The target was UspA, a universal stress protein from Micrococcales. The site of interest lay along an exposed β-strand and took in the helices and loops on either side.

Target sequence: MTIIVGYTPTPEGEAALEHSLKEAHNHGDELLVVNVSSRSDPPDTTFATDTELDAVRARLEGEGIRYSLRQLVRGKDPAEEILGLAKELDVRGIVIGVRHRTPVGKLLLGSNSQRILLEATCPVIAVKAAKKER

Starting binder, an 80-residue minibinder: MAEILFDLPPRPFRTASGKEYRMRIQIFRYGGRYFMVIDLDPLNDDAPPFEIVMPEGPEDISTDPEEIEEEARELVDEVF

Structure prediction before any mutation:
Amino acid sequence: MTIIVGYTPTPEGEAALEHSLKEAHNHGDELLVVNVSSRSDPPDTTFATDTELDAVRARLEGEGIRYSLRQLVRGKDPAEEILGLAKELDVRGIVIGVRHRTPVGKLLLGSNSQRILLEATCPVIAVKAAKKER
Amino acid sequence: MAEILFDLPPRPFRTASGKEYRMRIQIFRYGGRYFMVIDLDPLNDDAPPFEIVMPEGPEDISTDPEEIEEEARELVDEVF
Repeated sequence: MTIIVGYTPTPEGEAALEHSLKEAHNHGDELLVVNVSSRSDPPDTTFATDTELDAVRARLEGEGIRYSLRQLVRGKDPAEEILGLAKELDVRGIVIGVRHRTPVGKLLLGSNSQRILLEATCPVIAVKAAKKER
Repeated sequence: MAEILFDLPPRPFRTASGKEYRMRIQIFRYGGRYFMVIDLDPLNDDAPPFEIVMPEGPEDISTDPEEIEEEARELVDEVF
């Protein structure tokens, strides 16, 4: 089966990738890493640089699992792309990084993470960055 | 706007590796759809906190807290 991870070069995006690697090892799954960018003005910090993508690729090569790495340069809806992939593949689930817990009363319209959480037909694992001292 | 149908009391959860979490299970309804949400907060700050969100069919919704917890534990076992 496949695990889809929405990767961002942020502490929560790194936590999501780490969780996904553990899952892929535990189940013998293939990992599809998707760097998802919301095209907005000013520049979107969730879009990985070439250096950041090279680091992700090196990490994935070192893990010894089957993987694919994609960067979505432009899309009218990054959530639509991830959800579409989840329907086309035999997926175990989608893993995403979040800055905040998903409290039910804070489900707001328009966020890509929120759309994935609400529209997926498979489990979605939302991972926060590990707390640091301070 | 989401409507919380069930919000079970937090309970301990321990992985096979011995990592300890506080687990909270909720069922909510949004836009005519139902979801189970499982929050996992590490007790020792030695792992990232995470949530599992699973869409539920209307016929799959239980009102029995024991059945809800059993389903949640099965789902957690599937992703751990």

At the outset, the binder's fifth strand paired with the target's strand through backbone hydrogen bonds to Val124 and Ala126, and the preceding loop bonded to target Lys128. On one side, binder Phe28, Tyr30 and Phe35 gathered around target Leu118. On the other, the binder's helix and tail met target Pro123, Ile125, Asn26 and His27.

All structures and binding changes described here were computed, and none was measured in the lab. Each variant carried mutations in the binder and was compared with the reference, meaning the best design up to that point.

## Variant 1

The model suggested that p.Pro55Ala with p.Leu75Ser left affinity far lower than before. Binder Pro55, in the fifth strand, had rested on target Thr121, and Leu75, in the helix, on target Pro123. The variant could not be placed reliably. Both replacements removed nonpolar surface, a plausible cause, though their effects could not be separated.

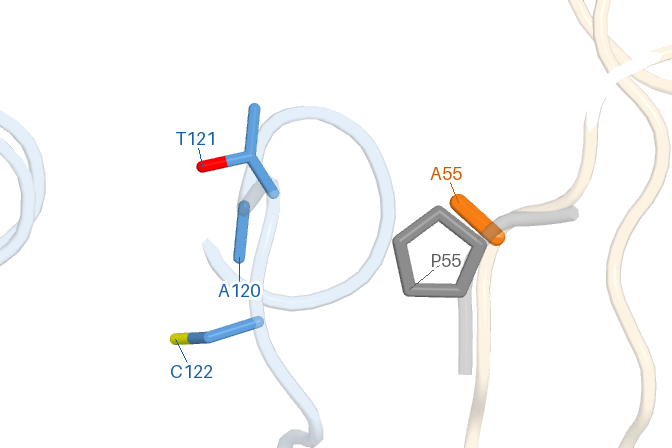
p.Pro55Ala laid onto the reference pose beside target Ala120, Thr121 and Cys122, with the old side chain gray, the new one orange and target residues blue. Only one of the repeated predictions is pictured each time, with dashes for its possible hydrogen bonds; the text counts only contacts that most of the models share.

## Variant 2

Due to p.Asp41Phe and p.Ala47Arg, the predicted interaction was undermined. In the binder's fourth strand, Phe41 still touched target Arg101 but could not keep the aspartate's salt bridge. Loop residue 47, which as alanine had grazed target Ala130, now brought a positive charge near target Lys22. The lost attraction and added repulsion may have outweighed small gains elsewhere.

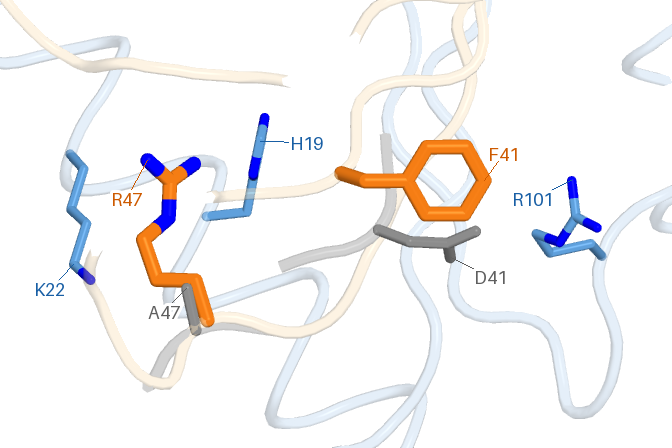
p.Asp41Phe and p.Ala47Arg with target His19, Lys22 and Arg101.

## Variant 3

Together, p.Pro48Val and p.Ile52Phe greatly weakened predicted binding. The binder's loop residue Pro48 had lain against target Ala130, while Ile52 only brushed target Val124 and Ile125. No dependable pose emerged. Isoleucine favors β-structure and may have been supporting the pairing strand, but either mutation could have been responsible.

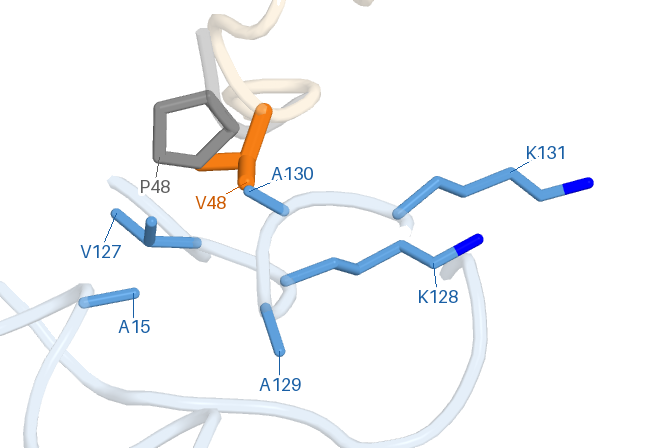
p.Pro48Val laid onto the reference pose near target Ala15 and Val127 through Lys131.

## Variant 4

The model suggested that p.Ser17Arg with p.Met54Lys left affinity higher than before. In a binder loop, Ser17 had made no lasting contact, whereas the longer Arg17 reached target Asn26, lay against it and formed a hydrogen bond. In the fifth strand, Lys54 touched target Pro123 more lightly than methionine had. Binder Phe80 also gained contact with target His19. The arginine offered the likeliest explanation, although it was not tested alone. Both mutations entered the reference.

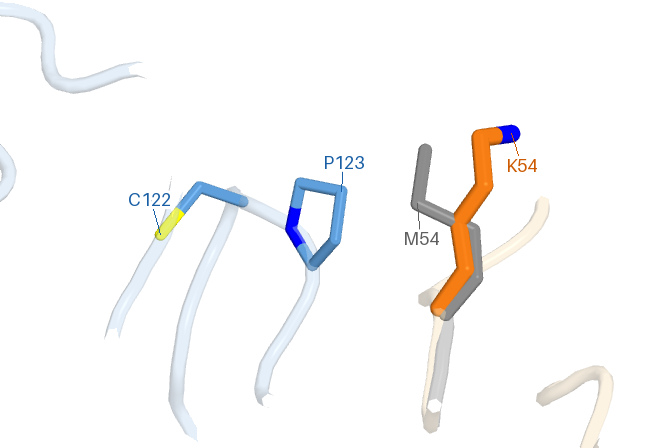
p.Met54Lys beside target Cys122 and Pro123.

## Variant 5

Due to p.Met1His and p.Val79Gln, the modelled interaction was severely undermined. The binder's N-terminal Met1 had contacted target Leu108, and Val79, at the end of the helix, target Ile125. Both nonpolar residues became more polar, and the model found no convincing arrangement, so the loss could not be traced to either site.

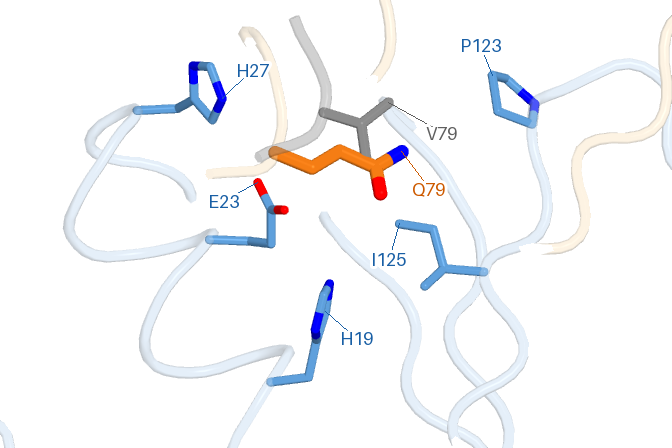
p.Val79Gln laid onto the reference pose among target His19, Glu23, His27, Pro123 and Ile125.

## Variant 6

The pair p.Arg33His and p.Asp41Glu weakened predicted binding. From the binder's fourth strand, Arg33 had hydrogen-bonded to the backbone of target Leu118 and Ala120, and the shorter histidine lost that hold. Glu41 formed a salt bridge with target Arg101, where Asp41 in this reference had no steady partner. The new bridge apparently did not compensate; arginine is well suited to the exposed carbonyls at the end of a helix.

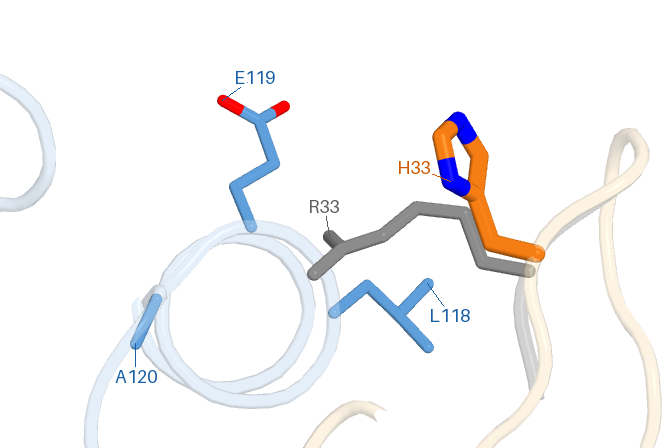
p.Arg33His facing target Leu118, Glu119 and Ala120.

## Variant 7

The model suggested that p.Val37Asp with p.Pro48Trp left affinity about where it was. Binder position 37, in the fourth strand, only skimmed target Val104 with either side chain. Trp48 kept the proline's contact with target Ala15 but lost Ala129 and Ala130. Binder Asp39 gained a salt bridge to target Lys128, while Glu51 lost its hydrogen bonds to target Thr102. Gains and losses may have cancelled, and the reference was kept.

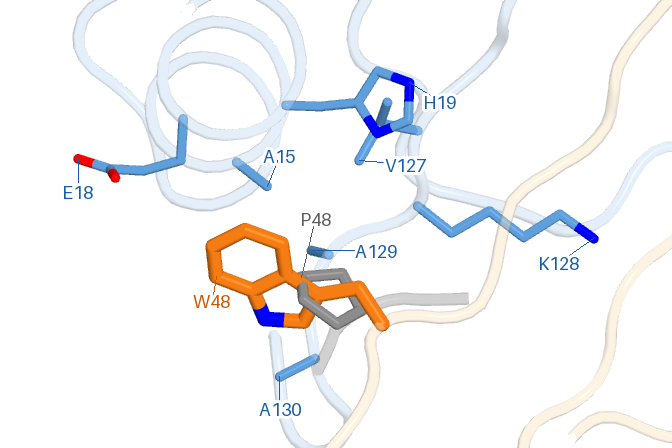
p.Pro48Trp near target Ala15, Glu18, His19 and Val127 through Ala130.

## Variant 8

Due to p.Lys19Arg and p.Phe80Leu, the predicted interaction was reinforced. At the binder's C-terminus, Leu80 lay against target Glu23, where phenylalanine had met target His19, and the backbone hydrogen bond to target Asn26 survived. In the third strand, binder Lys19 had lacked a partner, and Arg19 approached the similarly charged target Lys22. Leucine may have fitted the target helix better, but the contacts did not clearly explain the gain. Both mutations were carried forward.

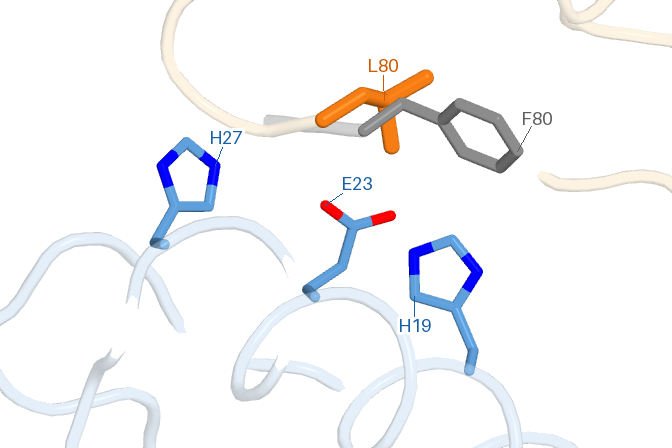
p.Phe80Leu beside target His19, Glu23 and His27.

## Variant 9

Combining p.Pro48Phe and p.Val53Asn sharply weakened predicted binding. Binder Phe48 kept the proline's contacts with target Val127 and Ala130 and added Ala15 and Glu18. Asn53 retained the valine's backbone pairing with target Val124 and its contact with target Leu117. Contacts alone therefore gave little warning. Asparagine is polar and a poor strand former, so it probably suited the surface of Leu117 less well than valine.

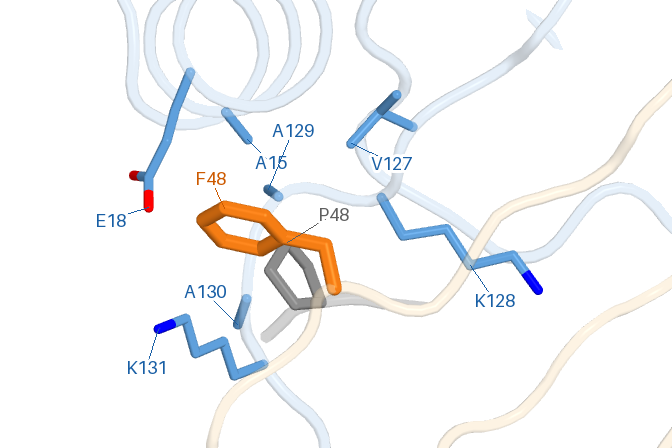
p.Pro48Phe near target Ala15, Glu18 and Val127 through Lys131.

## Variant 10

The model suggested that p.Ile52Asn with p.Val53Gln left affinity much lower than before. Binder Ile52 had lightly touched target Pro123 through Ile125, and Val53 had paired with target Val124 and leaned on Leu117. The variant had no trustworthy pose. Replacing adjacent β-branched, hydrophobic residues with polar amides probably compromised the pairing strand.

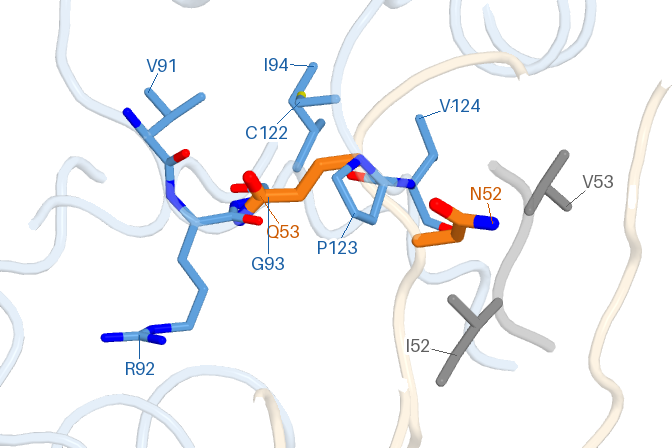
p.Ile52Asn and p.Val53Gln laid onto the reference pose near target Val91 through Ile94 and Cys122 through Val124.

## Variant 11

Due to p.Ile52Leu and p.Lys54Asp, the computed interaction was badly undermined. Both binder positions had sat loosely near target Pro123. In the variant the binder adopted a different pose, with Leu52 against target Ala126 and Asp54 in a salt bridge with target Lys128. These contacts came with the displacement, so they were no evidence that the original interface had improved.

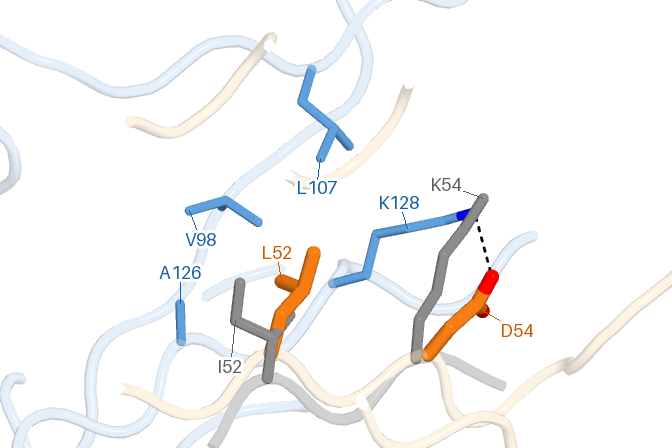
p.Ile52Leu and p.Lys54Asp, with the old binder laid onto the new pose, near target Val98, Leu107, Ala126 and Lys128.

## Variant 12

The mutations p.Glu51Met and p.Lys54Gln left predicted binding essentially unchanged. In the binder's fifth strand, Met51 exchanged the glutamate's contact with target Thr102 for Arg101, Leu117 and Ala126, and preserved the backbone pairing with Ala126. Gln54, like lysine, just reached target Pro123. Neither charge appeared essential, and the reference stood.

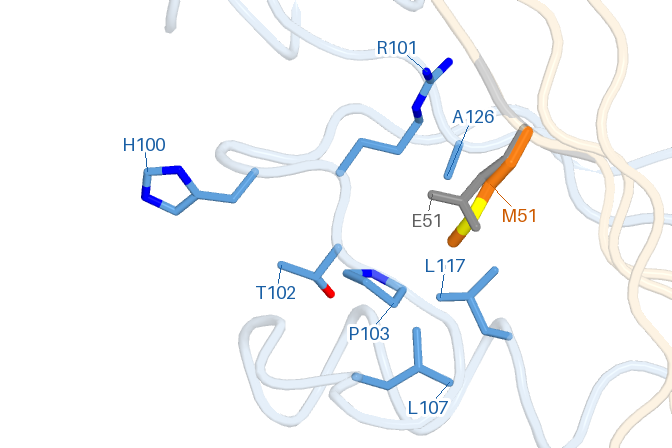
p.Glu51Met among target His100 through Pro103, Leu107, Leu117 and Ala126.

## Variant 13

The model suggested that p.Arg19Asn with p.Phe35His left affinity near its previous level. Binder Asn19 no longer sat by target Lys22 and found no other partner. In the fourth strand, His35 kept the phenylalanine's contact with target Leu118 and added a hydrogen bond to its backbone, but binder Arg33 lost its own bond there. One donor seemed to have replaced another. Neither mutation was retained.

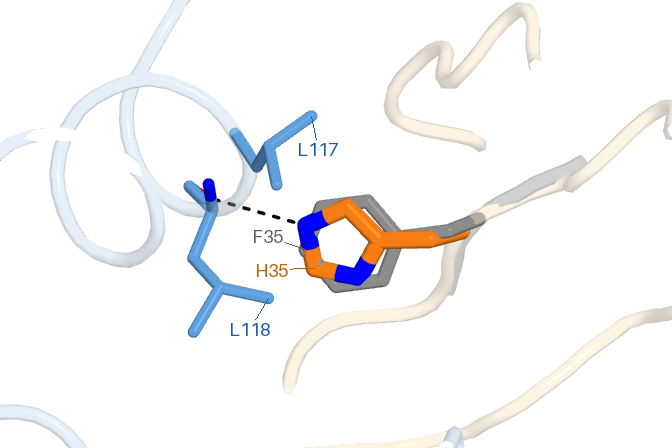
p.Phe35His against target Leu117 and Leu118.

## Variant 14

With p.Glu51Met and p.Val79Gln, the predicted interaction was undisturbed. Binder Met51 again gave up target Thr102 and kept the pairing with Ala126. Gln79 lost the valine's contact with target Ile125, stayed on Pro123 and hydrogen-bonded to the backbone of target Arg92. The reference did not change. Since glutamine was tolerated here, the loss in variant 5 may have reflected His1, the combination or the earlier background.

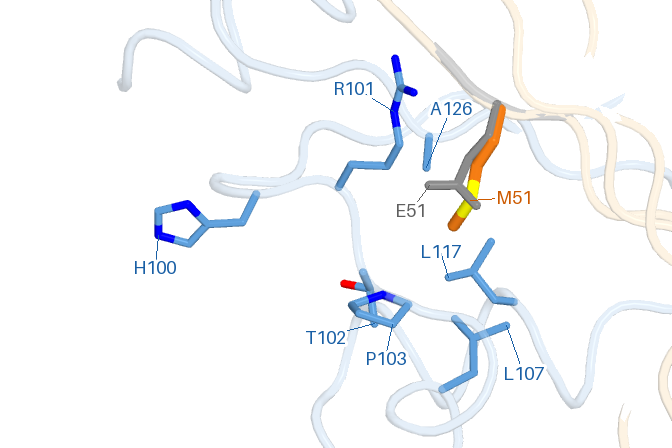
p.Glu51Met near target His100 through Pro103, Leu107, Leu117 and Ala126.

## Variant 15

Pairing p.Arg19Lys with p.Val79Gln left modelled binding much the same. Binder Lys19 lost the arginine's proximity to target Lys22, and Gln79 again held target Pro123 without Ile125, which binder Ile52 now contacted more fully. The reference was kept. Reverting position 19 at no evident cost hinted that Leu80 had mattered more in variant 8, though the accompanying mutation left this uncertain.

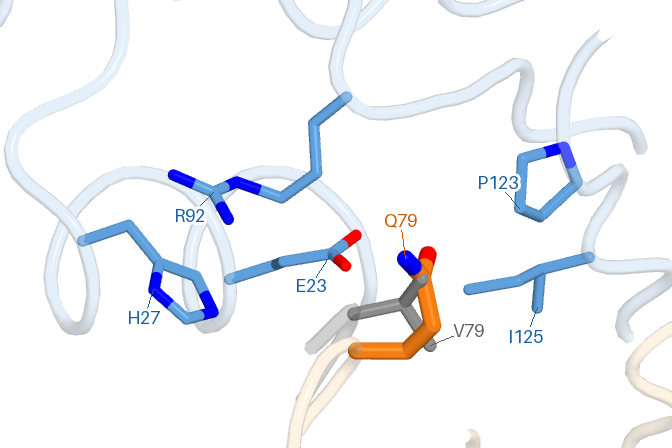
p.Val79Gln among target Glu23, His27, Arg92, Pro123 and Ile125.

## Variant 16

The model suggested that p.Asp41Pro with p.Val79Met left affinity far below that of the reference. Binder position 41 had no persistent target contact before or after. Met79 preserved the valine's contacts with target Pro123 and Ile125 and added a backbone hydrogen bond to target His19, while binder Arg17 lost its bond to the backbone of target Asn26. Proline lacks an amide hydrogen and fits poorly in strands, so it may have disturbed the binder's own sheet.

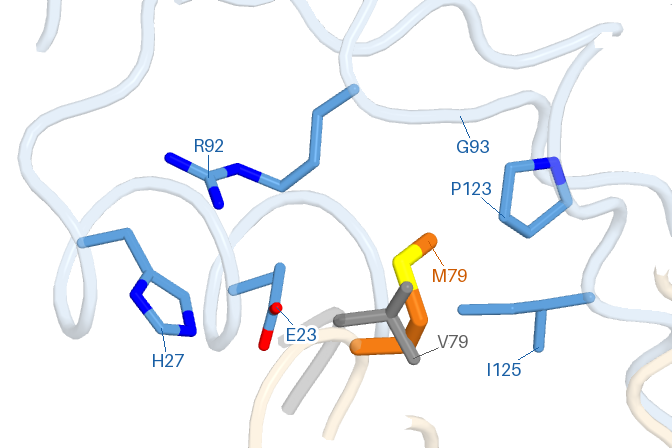
p.Val79Met among target Glu23, His27, Arg92, Gly93, Pro123 and Ile125.

## Variant 17

Due to p.Phe35His and p.Ile52Leu, the predicted interaction was undermined. Binder His35 again added a backbone hydrogen bond while staying against target Leu118, and Leu52 skimmed target Pro123 through Ile125 as isoleucine had. These contacts did not explain the decline. Because His35 had been tolerated in variant 13, suspicion fell on the loss of β-branching at position 52.

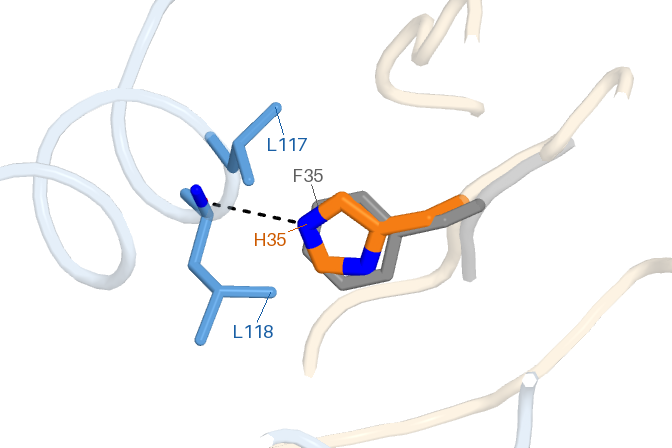
p.Phe35His beside target Leu117 and Leu118.

## Variant 18

Together, p.Glu51Ala and p.Val79Met strengthened predicted binding. Binder Ala51 gave up contact with target Thr102 but kept the backbone pairing with Ala126. The longer Met79 covered target Arg92 as well as Pro123 and Ile125, and binder Asp77 gained a backbone hydrogen bond to target His27. Broader packing may have helped, though neither mutation was isolated. The result also pointed to Pro41 as the likelier problem in variant 16. Both mutations were adopted.

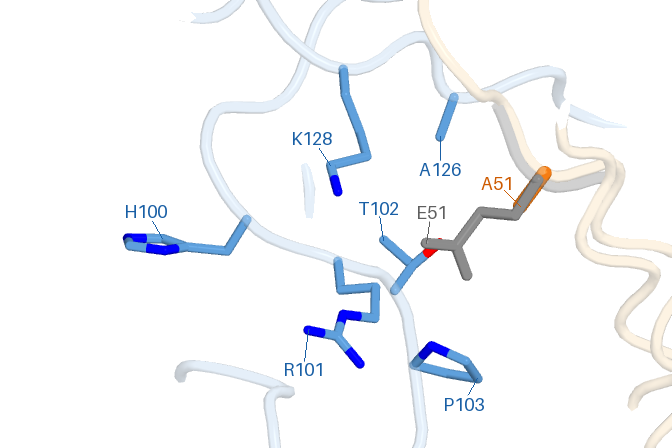
p.Glu51Ala near target His100 through Pro103, Ala126 and Lys128.

## What the target favored

Variant 18 was the best design overall, with a confidently modelled interface and predicted binding far better than at the start. It carried p.Ser17Arg, p.Lys19Arg, p.Glu51Ala, p.Met54Lys, p.Val79Met and p.Phe80Leu.

Final sequence: MAEILFDLPPRPFRTARGREYRMRIQIFRYGGRYFMVIDLDPLNDDAPPFAIVKPEGPEDISTDPEEIEEEARELVDEML

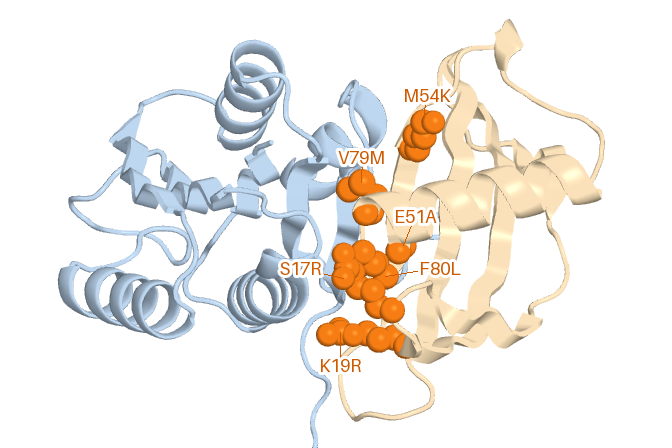
The final complex, with the target pale blue, the binder pale orange and side chains that differ from the start as orange spheres.

The predictions favored an intact strand pairing, with the backbone of binder residues 49, 51 and 53 bonded to target Lys128, Ala126 and Val124. Binder Phe50 covered target His19, Ile125 and Val127. Positions 52 and 53 appeared to need β-branched hydrophobic side chains, since every variant altering either fared worse, although always with a second mutation. Position 51 accepted alanine or methionine, and position 54 lysine or glutamine.

On one flank, the models favored aromatic binder residues at 28, 30 and 35 around target Leu118, with Arg33 bonding to its backbone. On the other, they favored Arg17 reaching target Asn26, Leu80 against target Glu23, and nonpolar Pro55, Leu75 and Met79 over target Thr121, Pro123 and Ile125. In the final model, binder Arg19 formed a salt bridge with target Glu23, and Asp45 with target Lys22.

The changes to avoid, judging from these paired mutations, were polar residues at binder positions 52 and 53, proline in the fourth strand, shortening Arg33, and trimming Pro55 and Leu75 together. An added salt bridge or hydrogen bond did not by itself ensure better predicted binding, and every improvement kept the central strand pairing in place.